# Designing a nanobody against an S24 family peptidase

A glutamine sits on a strand of the target, an S24 family peptidase from Phocaeicola, where its side chain can both donate and accept hydrogen bonds. Around it lie several glutamates, a tyrosine and some nonpolar side chains. The binder that covers this site is a 120-residue nanobody.

Target sequence: MLSSESEKEEKLPSVNQTYEGAPYFNVDFIGGFDVIVNDQTRNPDFYINYPPYNQEGVVWCNLTGHSMEPEISNGDIIALREVTTPIQYLPAGEIYGIVTEEYRTVKRVRLSQKEGFVRLIPSNKSEEFCEQEIPISMILKVYAVLGSIRKFF

Starting nanobody: QVQLQESGGGLVQPGGSLRLSCAASGSTSSIVQTGWYRQAPGKQREQVATIFRKGVIDYADSVKGRFTISRDNAKNTVYLQMNSLKPEDTAVYYCNAVSRTRGGGISNSWGQGTQVTVSS

Folding the sequences together gives this model.
């Protein structure tokens, strides 16, 4: 059967993306997600099937910390995809997971007016959290944060 | 756990100089960057200068060429030498340290602030 519907009745799902979804690992982005996701011996804990985020390379994990509240709460689940485009060409003002030589963090990212730097911008506007500028050379990996699941319980 | 104590603020005439100090104690080996921020009345706190563990330094444009951040690792102390001070530099200056947590993330520590007043 050809795609019997011309518009929105496409009922032939891609097997992996429709049935299983993207893998979820019960690990914290902050605590080493990038190491775990590359570990060939670690199996996903389960899969989250949300078709807009079932693209190849999408992985779900936990996020701890309060710097992105109220947009992402402590303990929420986030969808990530590694991006290889240099950070200065990525969409500005979006949320990224950043792996540096020293730590991991999730922030909104904008270019700095200073060449070779980016601004890491928390969503939480309390004085405890502040915008940081860091050198791009410090960044090892960048993940687009595609979305999140808010957990109330 | 990092505690920060600033010193060196005060009243100074335009064109004068001050040197601020920020002494860190506690889990200082976890610190990955230290810097100075300032907050003038009615304004948001803004970055002044940051020094990273590997020695990269970032200055706000408004202070570049007049302020110098430096670090003494043996004393766990960061300094801000402020020269050619202007009335616009009047603010409470805060020391900030960013530390790696055991979980791989970061935490911020702040000092209580030291007042710098530049007036004729």

Every structure and outcome here comes from computational prediction of the complex, with nothing measured. Residues are numbered sequentially along each chain, not by an antibody scheme.

The glutamine is target Q132, and in the starting model it hydrogen bonds with binder Q33, Y37 and N108. The binder's CDR2 loop reaches target E101, E102 and the surface around P135, while CDR3 runs past target Y103 and R104. Each step mutates the best design so far, called the reference.

Step 1. The binder is modified by R to K at position 53, and its predicted affinity holds steady. In CDR2, either side chain lies against target E102 and forms a salt bridge with it. The shared positive charge seems to matter more than the shape of the group carrying it. The reference keeps R53.

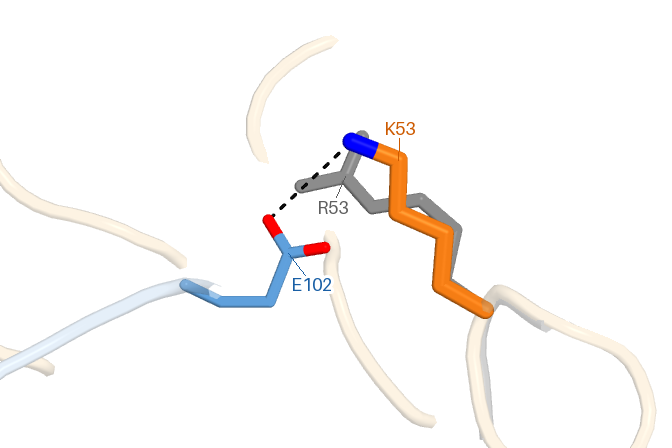
R to K at position 53 beside target E102, with the old side chain in gray, the new one in orange and the target in blue. These views use one predicted model apiece and draw its polar contacts as dashes; the discussion ignores those that don't recur across predictions.

Step 2. The binder bearing F to Y at position 52, N to S at position 96 and N to S at position 108 is predicted to underperform the reference by a wide margin. Beforehand, F52 in CDR2 rests on target I134, P135 and M138, while in CDR3, N96 grazes target Q132 and N108 hydrogen bonds to it. The variant cannot be placed reliably on the target. A hydroxyl may be unwelcome on the nonpolar patch, and serine may be too short to reach the glutamine, but the effects cannot be separated. None of the mutations is kept.

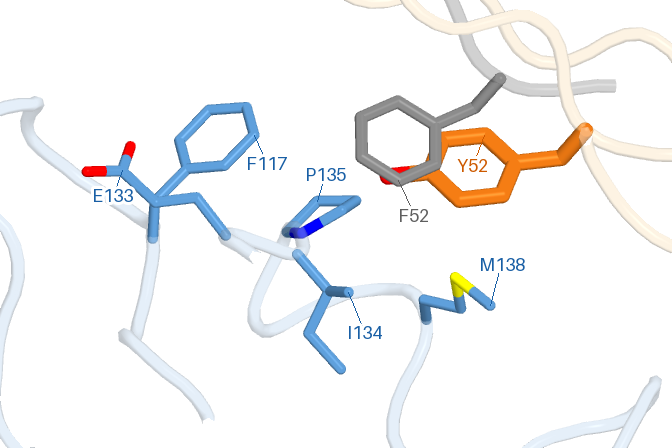
F to Y at position 52, with target F117, E133, I134, P135 and M138.

Step 3. With G to K at position 103, predicted binding improves on the reference. The CDR3 glycine makes a backbone-to-backbone hydrogen bond with target G31, whereas the lysine only brushes target I30 and G31. These contacts do not explain the gain, though a positive charge may suit a site so rich in glutamate. K103 is carried forward.

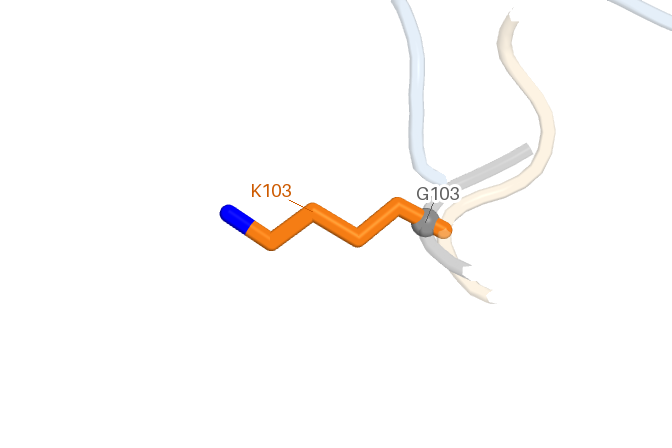
A close-up of G to K at position 103 of the binder.

Step 4. After N to Y at position 108, the binder's modelled grip on the target tightens. The tyrosine preserves the asparagine's hydrogen bond to target Q132 and adds packing against target F129, C130 and Q132. A ring with a polar tip plausibly suits this mixed surface. Elsewhere, binder R100 trades a hydrogen bond to the backbone of target E102 for a salt bridge with that residue. Y108 joins the reference.

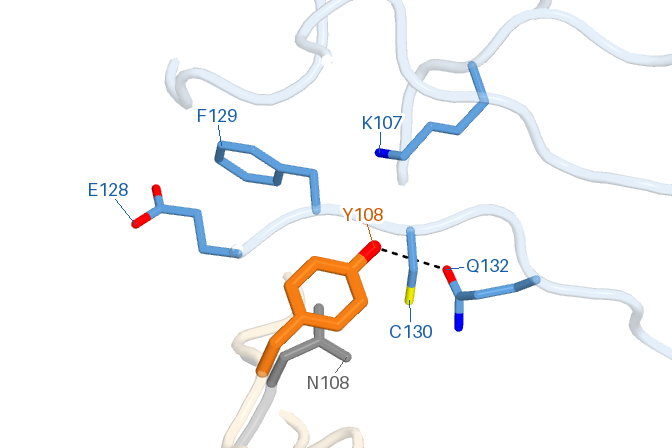
N to Y at position 108, with target K107, E128, F129, C130 and Q132.

Step 5. Q to N at position 33 is evaluated for its effect on binding, and the computed verdict is favorable. By now this CDR1 glutamine has lost its starting hydrogen bond and only skims target Y103, Q132 and I134. Asparagine, one carbon shorter, makes light contact with target Q132 alone. The smaller amide may fit more easily, but the contacts give no clear reason. N33 is kept.

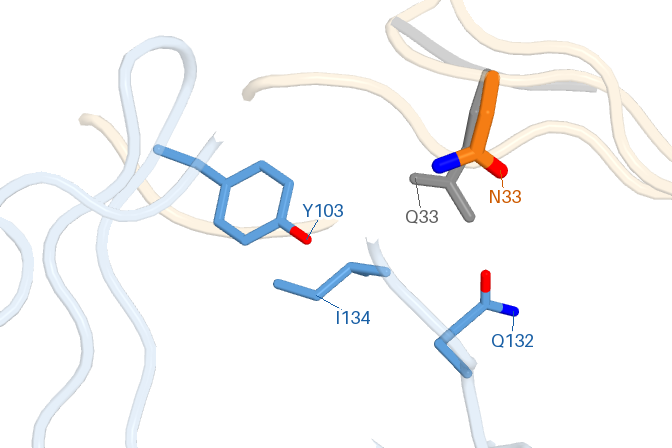
Q to N at position 33, with target Y103, Q132 and I134.

Step 6. Given G to E at position 105, the variant is expected to fall far short of the reference. The CDR3 glycine sits lightly beside target I30, Y103 and R104. Glutamate settles against I30, but the backbone hydrogen bond between binder G104 and target R104 disappears, as does the packing of binder V98 on target Q132 and binder R100 on target E102. The added side chain probably displaces the loop, and its charge may be a poor match for an acidic site. G105 stays.

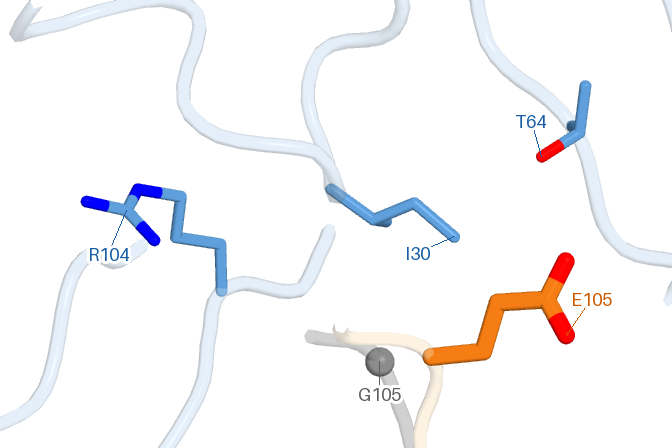
G to E at position 105, with target I30, T64 and R104.

Step 7. The binder is altered through N to D at position 96, and its predicted affinity falls sharply. The asparagine, at the base of CDR3, makes only glancing contact with target C130 and Q132, and the aspartate variant yields no trustworthy complex. Since the two side chains are nearly the same size, the likely cause is the new negative charge or the loss of a hydrogen bond donor. The reference retains N96.

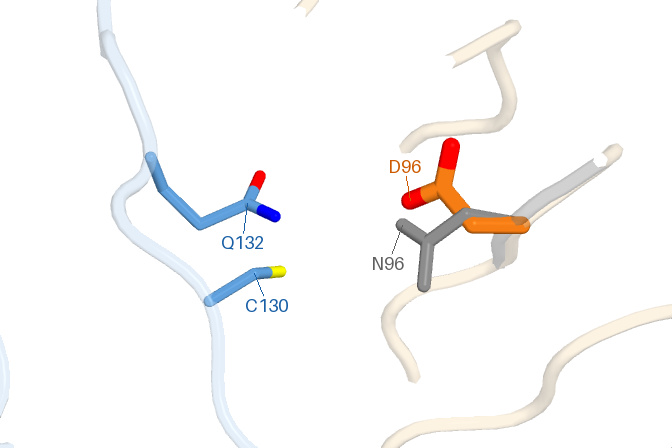
N to D at position 96, laid onto the earlier design's pose, with target C130 and Q132.

Step 8. The binder carrying Y to F at position 108 underperforms the reference in the prediction. Phenylalanine still lies against target C130 and Q132 but gives up target F129, and framework residue Y37 of the binder loses its hydrogen bond to the backbone of target E131. Only a hydroxyl has been removed, which suggests that it helps seat this part of the interface. Y108 remains.

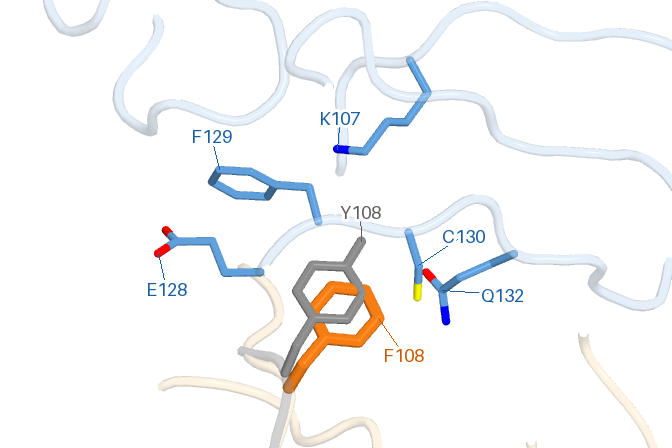
Y to F at position 108, with target K107, E128, F129, C130 and Q132.

Step 9. For Y to N at position 108, modelled binding deteriorates relative to the reference. Restoring the starting residue replaces the ring's packing with faint contacts to target E128, C130 and Q132. Binder V98, R100 and I106 also ease away from target Q132, E102 and T105, respectively. The ring therefore appears to support the fit of CDR3 beyond its own position, and the tyrosine is retained.

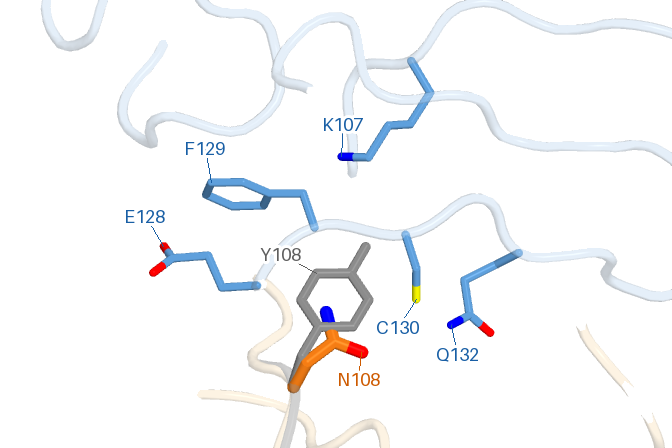
Y to N at position 108, with target K107, E128, F129, C130 and Q132.

Step 10. With K to R at position 54, V to I at position 56 and Y to N at position 108, the predicted grip loosens greatly. The CDR2 contacts look unchanged: R54 keeps the salt bridge to target E101, and I56 still covers target F117 and P135. Binder N108 again lacks the ring's packing, and binder V98 again draws back from target Q132. The drop exceeds that in step 9, so one or both CDR2 mutations may add a cost that the contacts do not reveal. The reference is unchanged.

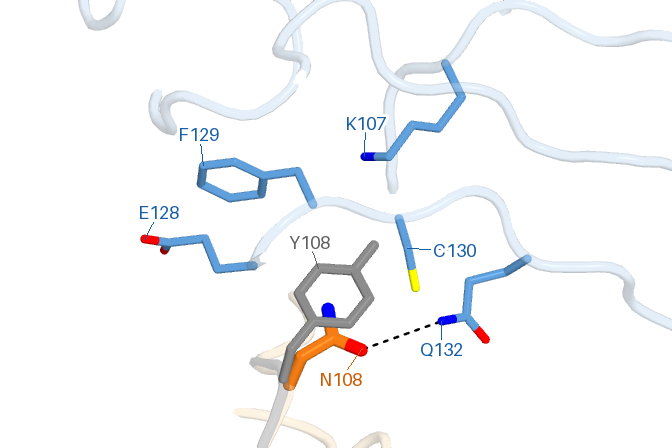
Y to N at position 108 in this step's variant, with target K107, E128, F129, C130 and Q132.

Step 11. F to G at position 52 is assessed for its effect on binding, and the prediction is strongly unfavorable. Glycine removes the ring that covers target I134, P135 and M138, and no dependable binding arrangement emerges. The loss of nonpolar packing is the simplest explanation, though glycine may also make CDR2 more flexible. F52 stays.

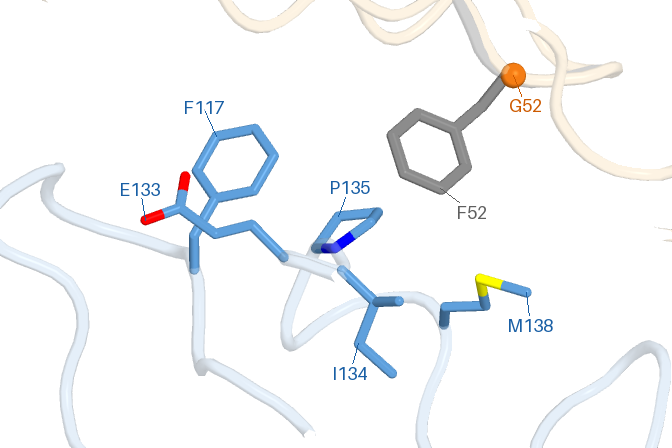
F to G at position 52, laid onto the earlier design's pose, with target F117, E133, I134, P135 and M138.

Step 12. Given F to S at position 52, the variant is expected to bind far more weakly than the reference. Its placement on the target is again uncertain. Small, polar serine offers little to target I134, P135 and M138, and because it lacks glycine's unusual flexibility, the missing ring is the likelier common cause. The reference keeps F52.

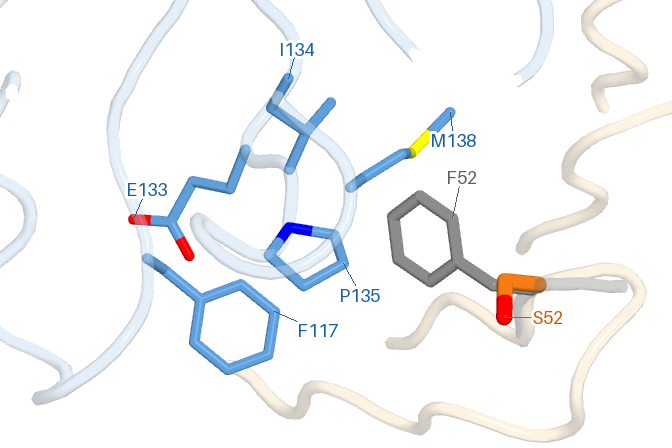
F to S at position 52, laid onto the earlier design's pose, with target F117, E133, I134, P135 and M138.

Step 13. The binder is changed by N to Q at position 96, and its computed affinity falls. The longer amide turns a light touch on target Q132 into a hydrogen bond. However, binder Y37 loses its bond to the backbone of target E131, and binder V98 no longer rests on Q132. The extra length seems to disturb its neighbors by more than the new bond repays, and N96 remains.

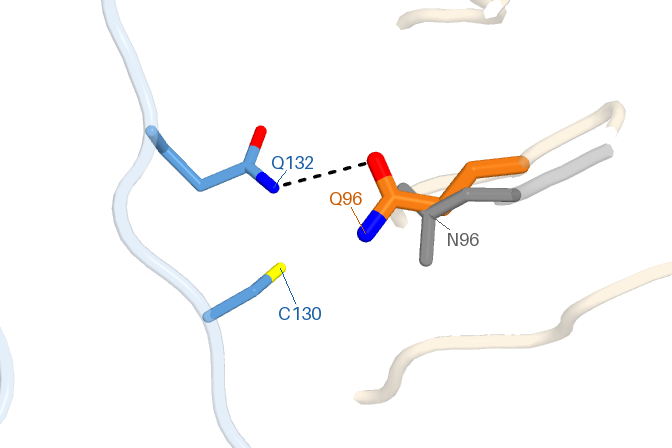
N to Q at position 96, with target C130 and Q132.

Step 14. The binder with G to A at position 104 is predicted to underperform the reference. Both versions of this CDR3 residue form the backbone hydrogen bond with target R104, so the contacts leave the decline unexplained. The loop may need a backbone shape that glycine adopts more readily. G104 is retained.

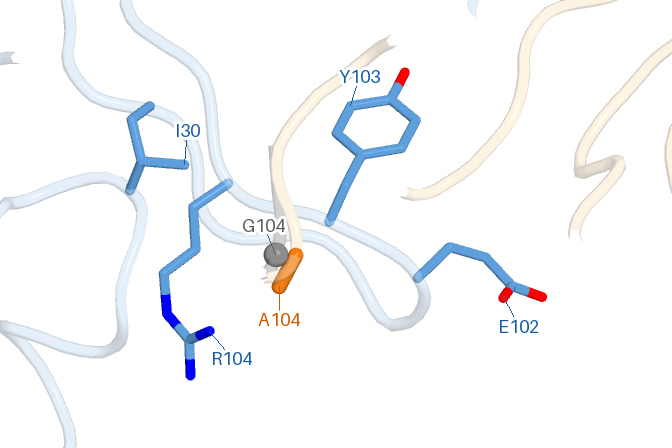
G to A at position 104, with target I30, E102, Y103 and R104.

Step 15. For D to N at position 58, V to A at position 98 and I to V at position 106, predicted binding improves relative to the reference. In CDR2, D58 holds a negative charge near target E133, whereas N58 hydrogen bonds to that glutamate and still leans on target F117. CDR3 sheds some packing: A98 only grazes target Q132, V106 keeps target Y103 but not T105, and Y108 eases off target F129. Replacing repulsion with a hydrogen bond is a plausible source of the gain, but no variant isolates it. All three mutations are carried forward.

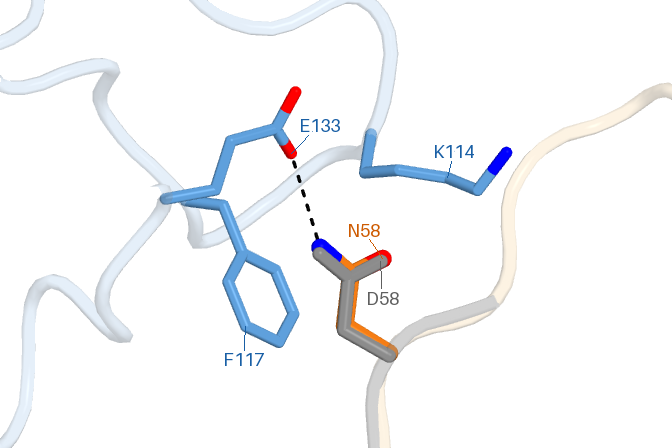
D to N at position 58, with target K114, F117 and E133.

The best design overall is the one from step 15, which is predicted to bind far better than the start and has a confidently modelled interface. It differs from the start by N33, N58, A98, K103, V106 and Y108.

Final nanobody: QVQLQESGGGLVQPGGSLRLSCAASGSTSSIVNTGWYRQAPGKQREQVATIFRKGVINYADSVKGRFTISRDNAKNTVYLQMNSLKPEDTAVYYCNAASRTRKGGVSYSWGQGTQVTVSS

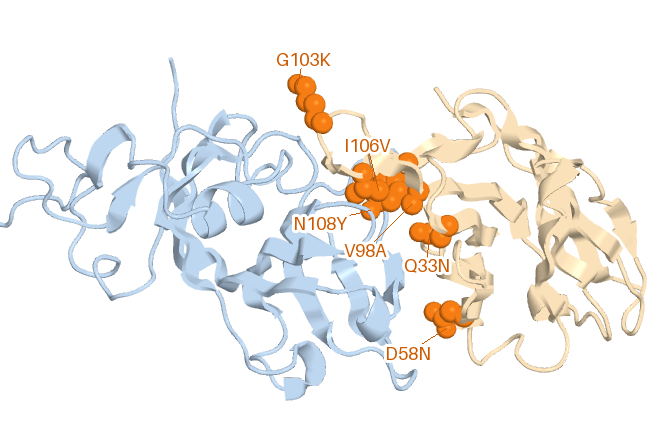
The whole final complex, with the target in pale blue, the binder in pale orange and the side chains that differ from the start as orange spheres.

Against this target, the predictions favor two aromatic anchors. One is phenylalanine at binder position 52, covering target I134, P135 and M138. The other is tyrosine at position 108, against target C130 and Q132, where both ring and hydroxyl appear useful. Short, neutral amides are preferred at positions 33 and 96, and in the final model both join binder Y37 in hydrogen bonding to target Q132.

Around that core, the favored design meets target E101 and E102 with positive side chains at positions 53, 54 and 100, and either arginine or lysine serves at 53. Lysine is also preferred to glycine at 103. Neutral asparagine at 58 and smaller nonpolar residues at 98 and 106 are favored as a set. The predictions argue against a small residue at 52, a negative charge or longer amide at 96, giving up the tyrosine at 108, and replacing the glycines at 104 and 105, where CDR3 pairs with the target's backbone.